Client: The target is the outer membrane lipoprotein Blc from Ignatzschineriaceae, possibly one domain of it, and a loop tryptophan stands out at the site.

Target sequence: MRKLLLSLVLGGFVTLGQMASASDVKAVTDFDSQRYLGQWYEIARLPNFFQEKCVGDIAAKYHREGEGIAVVNRCRVADGKMDVATGFATLENSSGSELKVTFLPRYLRWVPFTKGDYWVLRIDPDYQISLVGDPDRKYLWLLSRTPTLPAEVIKDYLNSAKEMGYQLDNIIYTQNSVGDQQ

Starting minibinder: SLSDEEAAALVEQFEKELSESKDPKAQQMAPNVKEIVRGAAAHSPELLRVLLRIVVILYRAWKRIQAGKGGMSPEDRVEYFPLLPDLHRAANN

Predicted starting complex, target first:
């Protein structure tokens, strides 16, 4: 991930890539968080600090815990082992399309600014494919109930992220064992 | 930058100031700070080290709020945010 420090008030550098209008990042308004529970495979993502170790076979499982959502993430790491991380999500709007997620243990969750935004940006009517990001365009995931998706479906969903102003030059397509290509 | 001993001393001072405060909200925070530090120490030296520095910055922010100067200073924000990935890594090892 590359940051432009410049400020930049030199303005011209920062604004040059914004000739095309992009819509704001916006979570879906018609959403049922109960239907969203269960397992999601990662199909694609933008690079992020939390997943630097992950090489493939990436999935999340969501289940209700109290008034929030328990998160269990797993991924295969370089030595072939599965790494598991547990987290917790709180609903930030009534439908649950805007979540705050932490992977800190409960006694550390009071620390300010440690939760990440998890906004469902697009979801199909059958809750099989989900595009997830944050309002600052820092994170992006394409998730699916299946470990692979057809290329045209992937392109269509990632185009929705482009329309919201995401830069996808560094997008990672996740290597799930069923979808491995030789 | 603070040594581990300096950070621990400042956190102990914060705990004391919170417990002696007449503000009921601050008094409620004092046992939480103490318990959190104890838990981090039991977890690992790395978690304790990171957490102590986080808590020192929060102490400075609290003092600024008491003085009417707003919360975390720009200098403290520069120090604070890089600690958060470190906290995450240390807490989950």
């Amino acid at each position: 991930m590359r940051k432009l420090l410049l400020s930049l008030v030199l303005g011209g550098f920062v604004t040059l890539g914004q000739m095309a209008s992009a819509s704001d990042v916006k979570a879906v308004t018609d959403f049922d968080s109960q239907r969203y529970l269960g397992q999601w495979y990662e199909i694609a993502r933008l690079p992020n600090f939390f997943q630097e170790k992950c090489v493939g076979d990436i999935a999340a499982k969501y289940h209700r815990e109290g008034e929030g959502i328990a998160v269990v993430n797993r991924c295969r790491v370089a030595d072939g082992k599965m790494d598991v991380a547990t987290g917790f999500a709180t609903l930030e709007n009534s439908s649950g399309s805007e979540l705050k997620v932490t992977f800190l243990p409960r006694y550390l969750r009071w620390v300010p600014f440690t939760k990440g935004d998890y906004w469902v940006l697009r979801i199909d009517p059958d809750y099989q494919i989900s595009l997830v990001g944050d309002p600052d365009r820092k994170y992006l995931w394409l998730l699916s109930r299946t470990p692979t998706l057809p290329a045209e479906v992937i392109k269509d969903y990632l185009n929705s992220a482009k329309e919201m102003g995401y830069q996808l030059d560094n997008i990672i397509y996740t290597q799930n064992s069923v979808g491995d290509q030789q | 930058s603070l040594s581990d001993e300096e950070a621990a001393a400042l956190v102990e001072q914060f705990e004391k100031e919170l417990s002696e405060s007449k503000d009921p909200k601050a008094q409620q925070m004092a046992p939480n700070v103490k318990e959190i530090v104890r838990g981090a120490a039991a977890h690992s030296p790395e978690l304790l080290r990171v957490l102590l520095r986080i808590v020192v910055i929060l102490y400075r922010a609290w003092k600024r709020i008491q003085a009417g100067k707003g919360g975390m200073s720009p200098e403290d924000r520069v120090e604070y945010f890089p600690l958060l990935p470190d906290l995450h890594r240390a807490a989950n090892n």

Consultant: That is target W110, in a largely hydrophobic loop running from F103 to T114, with F49 and F50 on another loop. All structures and binding effects here are predicted by computation, not measured at the bench.

Client: Take F81→L, in the binder's fourth helix. The phenylalanine rests against target F113.

Consultant: This candidate is predicted to impair binding. Leucine holds no steady contact, although binder Y80 picks up F113. An aromatic ring may fill this spot better.

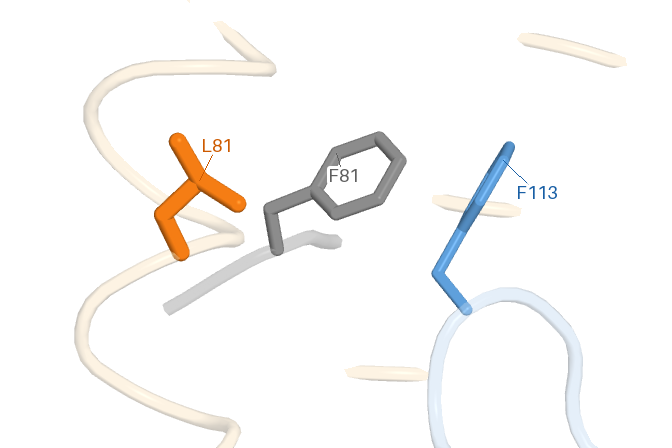
F81→L beside target F113, with the old side chain gray, the new one orange and target residues blue, as in every close-up. These views use one predicted model apiece and draw its polar contacts as dashes; a bond that most other predictions lack is treated as absent in the text.

Client: What about L58→V, in the third helix, where leucine meets target W110 and P112?

Consultant: A large predicted loss, with no reliable docking arrangement. Valine is a carbon shorter and may fail to fill the space against those rings.

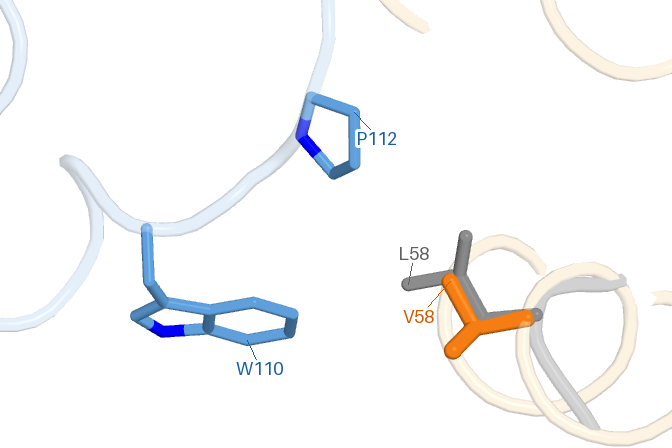
L58→V, overlaid on the earlier design's pose, with target W110 and P112.

Client: In the second helix, I36 lies against target W110. What does I36→L do?

Consultant: Predicted binding is essentially unchanged. The binder shifts: leucine reaches target L108 too, binder N32 and V33 meet W110, and Y80 meets F113. Contacts with target V111 and T114 are lost, perhaps offsetting those gains.

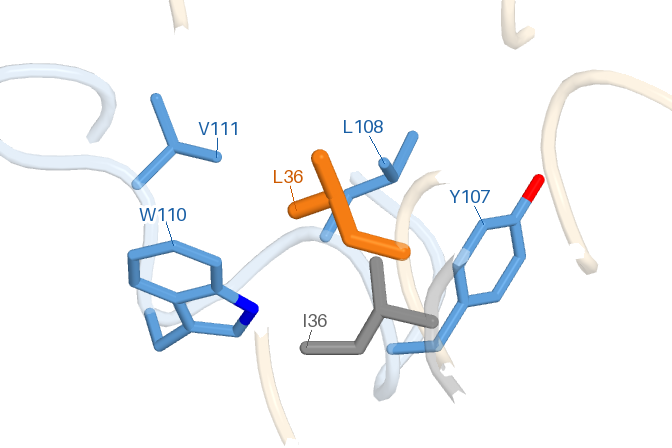
I36→L with target Y107, L108, W110 and V111.

Client: And L87→I? This fourth-helix leucine touches target L104 and V111.

Consultant: It ranks worse. Isoleucine only grazes target L104 and L108, and binder L84 loses target T114. Branching next to the backbone probably fits this hydrophobic patch poorly.

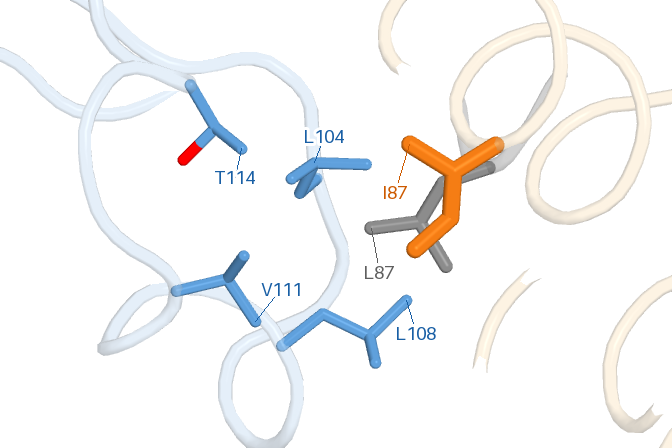
L87→I with target L104, L108, V111 and T114.

Client: Consider L47→I, L51→T and P85→D together. Both third-helix leucines contact target L108, L51 also meets W110, and P85 sits against F49.

Consultant: They are predicted to destabilize the complex severely, leaving its arrangement uncertain. Putting polar groups against hydrophobic partners could be costly, but no single replacement can be blamed.

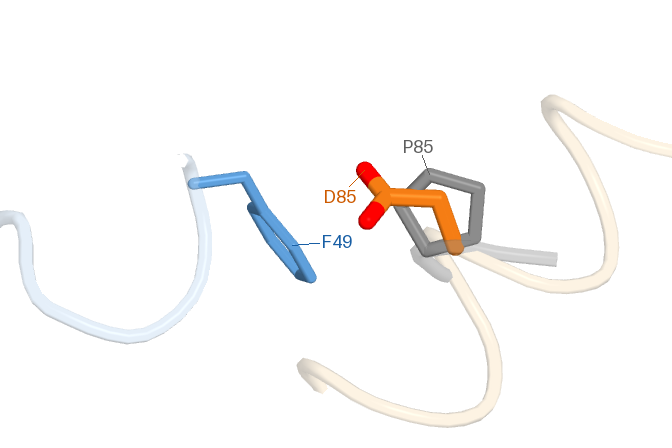
P85→D, overlaid on the earlier design's pose, with target F49.

Client: How about A30→Y, L84→V and P85→K? A30, in the second helix, has no lasting contact; L84 touches target F113 and T114, and P85 touches F49.

Consultant: This is a predicted gain and becomes the running best. Y30 stays out of contact, V84 keeps only T114, and K85 keeps F49. The binder shifts, bringing its N32 and V33 onto target W110 and I36 onto L108, while L87 loses V111. Removing proline may relax the fourth helix, though the credit belongs to the set.

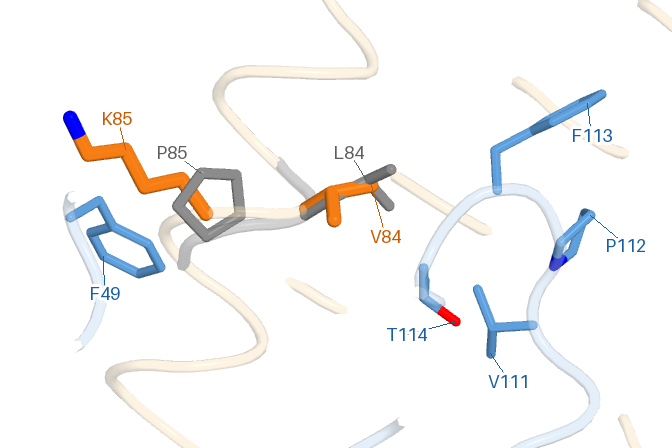
L84→V and P85→K with target F49 and V111 through T114.

Client: Binder I36 now lies against target Y107, L108 and W110. What happens with I36→G?

Consultant: It is predicted to improve binding, so the running best now includes it. Glycine only brushes those residues, but binder N32 gains a backbone hydrogen bond with W110, and L87 reaches target L108 and V111. Removing the side chain probably lets the loop settle closer, which a similarly bulky leucine would not allow.

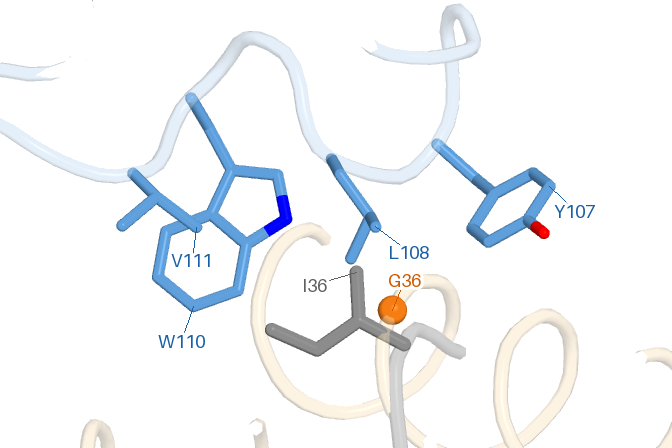
I36→G with target Y107, L108, W110 and V111.

Client: Take E15→Q, Y59→F and V84→L. E15 and Y59, in the first and third helices, make no steady contact; V84 touches target T114.

Consultant: Predicted binding stays about level, so the running best stands. Q15 and F59 remain out of contact. L84 adds target F113 while binder Y80 loses it, apparently an even trade.

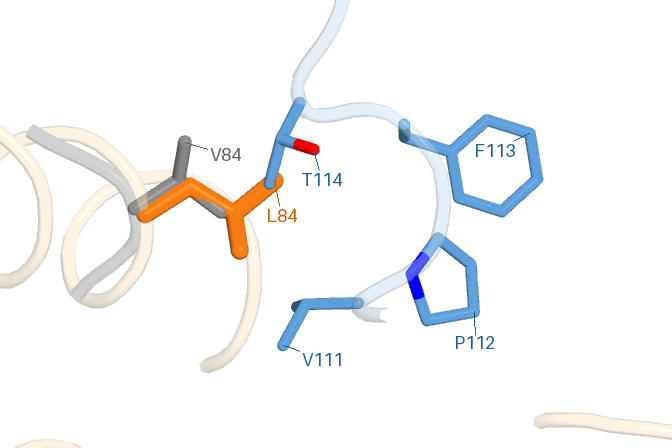
V84→L with target V111, P112, F113 and T114.

Client: And E35→H, L47→V and L51→M? E35, in the second helix, skims target Y107, and both leucines contact L108.

Consultant: Predicted binding is reduced. H35 loses its contact, and V47 scarcely reaches L108. M51 spreads across target L108, W110 and V111, while binder L87 loses V111. Methionine may crowd its neighbor, or valine may be too short; this candidate cannot separate the two.

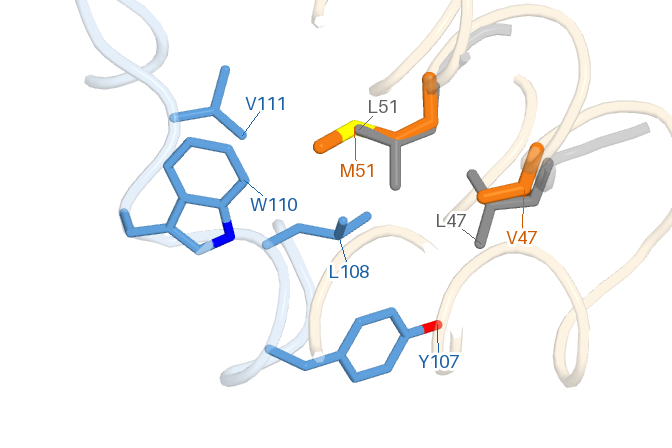
L51→M and L47→V with target Y107, L108, W110 and V111.

Client: What of E35→D alone, given that light contact with target Y107?

Consultant: There is no appreciable predicted change. Aspartate skims Y107 too, suggesting that the acid's length matters little at this edge.

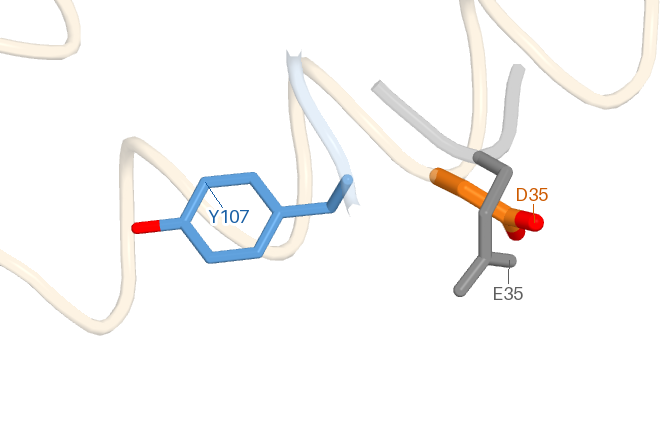
E35→D beside target Y107.

Client: Consider I54→Y, R89→K and A91→V. I54, in the third helix, grazes target V111; in the fourth, R89 rests on target F49 and A91 on P105.

Consultant: The combination ranks worse. Y54 presses against V111 and hydrogen-bonds to the target's P112 backbone, V91 keeps P105, and K89 leaves F49 for a faint contact with target E52. The binder shifts, its F81 losing F113 and its L87 losing L108 and V111. Added bulk may displace more useful packing than it supplies.

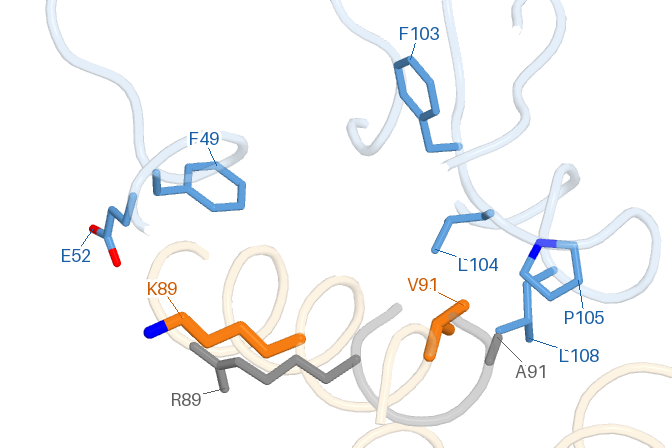
A91→V and R89→K with target F49, E52, F103, L104, P105 and L108.

Client: How does L58→I fare, where leucine meets target W110 and P112?

Consultant: Predicted binding holds steady, and isoleucine keeps both contacts. Valine's problem was therefore probably size rather than branching, although it appeared in an earlier design.

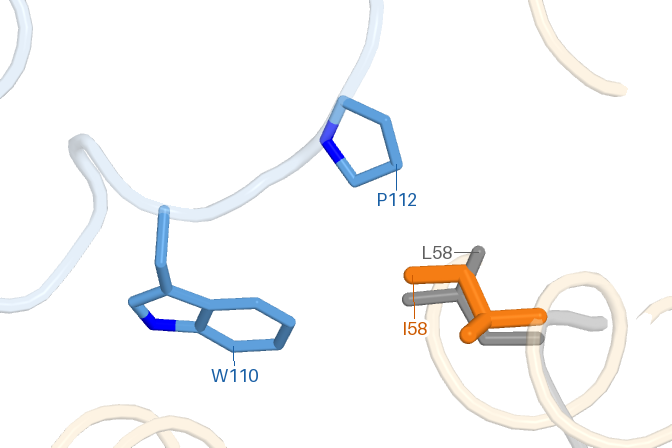
L58→I with target W110 and P112.

Client: What about E35→R, L47→Y and K85→N? The originals skim target Y107, contact L108 and rest on F49, respectively.

Consultant: They are predicted to impair binding sharply. R35 still skims Y107, Y47 touches both Y107 and L108, and binder G39 gains a backbone hydrogen bond with Y107. However, N85 hardly reaches F49, binder L87 loses target V111, and A91 loses P105. Together, the replacements may loosen the fourth helix's grip.

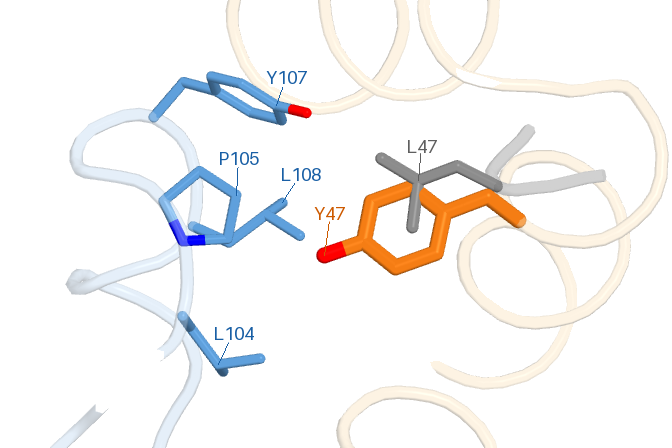
L47→Y with target L104, P105, Y107 and L108.

Client: Take F81→W, replacing the ring against target F113.

Consultant: It ranks about the same, although tryptophan makes no steady contact. Leucine also lost that contact and ranked worse, so contacts alone don't explain the difference.

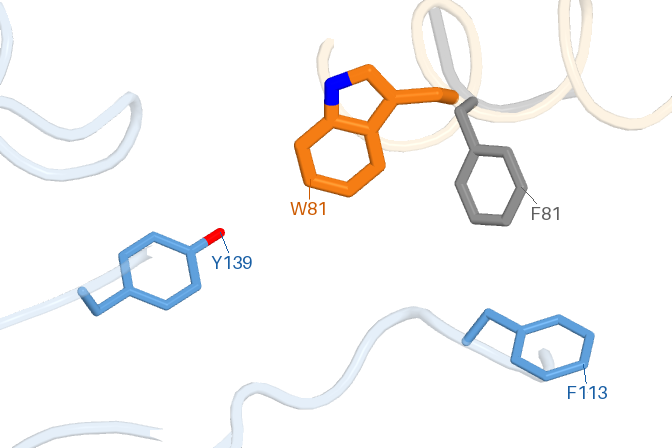
F81→W with target F113 and Y139.

Client: And N92→M, near the binder's end? The asparagine now only brushes target F103.

Consultant: The predicted effect is neutral. Methionine finds no lasting partner, so this position probably contributes little in the running best.

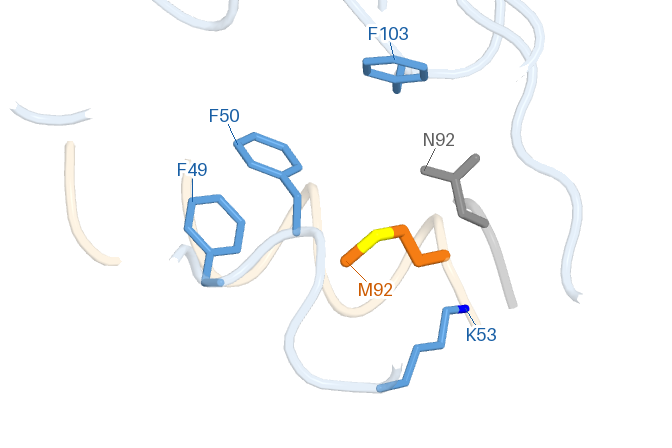
N92→M with target F49, F50, K53 and F103.

Client: K85→E reverses the charge on a residue lying against target F49. What follows?

Consultant: Predicted binding is about the same. Glutamate keeps the contact, suggesting that the side chain's hydrocarbon stretch matters more than its charge.

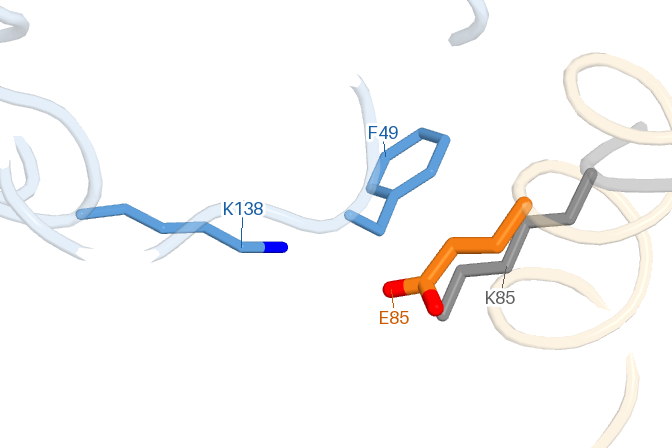
K85→E with target F49 and K138.

Client: Consider N32→V, H43→W and V84→N. In the second helix, N32 contacts target W110 and forms a backbone hydrogen bond with it, while H43 grazes Y107. V84 touches target T114.

Consultant: The predicted loss is large. V32 keeps both interactions, W43 still grazes Y107, and N84 trades T114 for a hydrogen bond to the target's F113 backbone. Binder L51 gains W110, while L87 loses L108. A polar residue at 84 may suit these hydrophobic surroundings poorly, but its effect is not isolated.

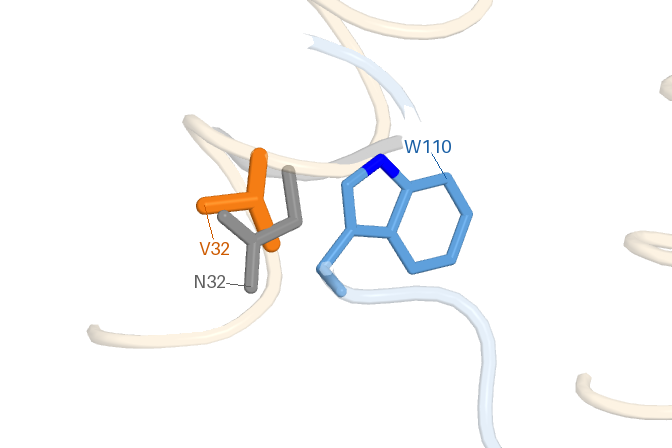
N32→V beside target W110.

Client: Which design comes out best overall?

Consultant: The one carrying A30→Y, I36→G, L84→V and P85→K. It ranks far better than the start, with a confidently predicted interface.

Its sequence: SLSDEEAAALVEQFEKELSESKDPKAQQMYPNVKEGVRGAAAHSPELLRVLLRIVVILYRAWKRIQAGKGGMSPEDRVEYFPLVKDLHRAANN

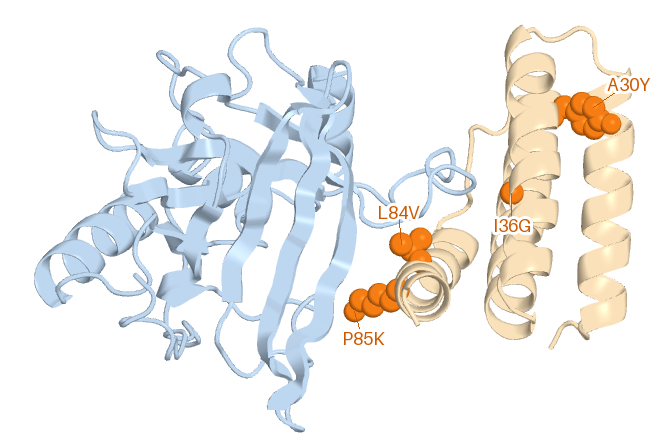
The final complex, with the target pale blue, the binder pale orange and side chains differing from the start as orange spheres.

Client: So what does this target want from a binder?

Consultant: The predictions favor hydrophobic cover for its loop, with room to settle. Binder N32, V33 and L58 surround target W110, with N32 adding a backbone hydrogen bond. Position 58 takes leucine or isoleucine, and glycine is favored at 36. Binder L47 and L51 cover target L108, while L87 spans L104, L108 and V111.

Further along the fourth helix, binder A91 meets target P105, and K85, H88 and R89 gather on F49, with either lysine or glutamate accepted at 85. H88 also contacts target F50 and L104 and hydrogen-bonds to the T114 backbone. Binder Y80 bonds to the P112 backbone and shares F113 with F81, where an aromatic is favored. Position 84 accommodates valine or leucine.

The predictions argue against valine at 58, leucine at 81 and isoleucine at 87. More tentatively, since these came in combinations, avoid polar side chains at 51 and 84, and added bulk that gains new contacts while stripping those of binder L87.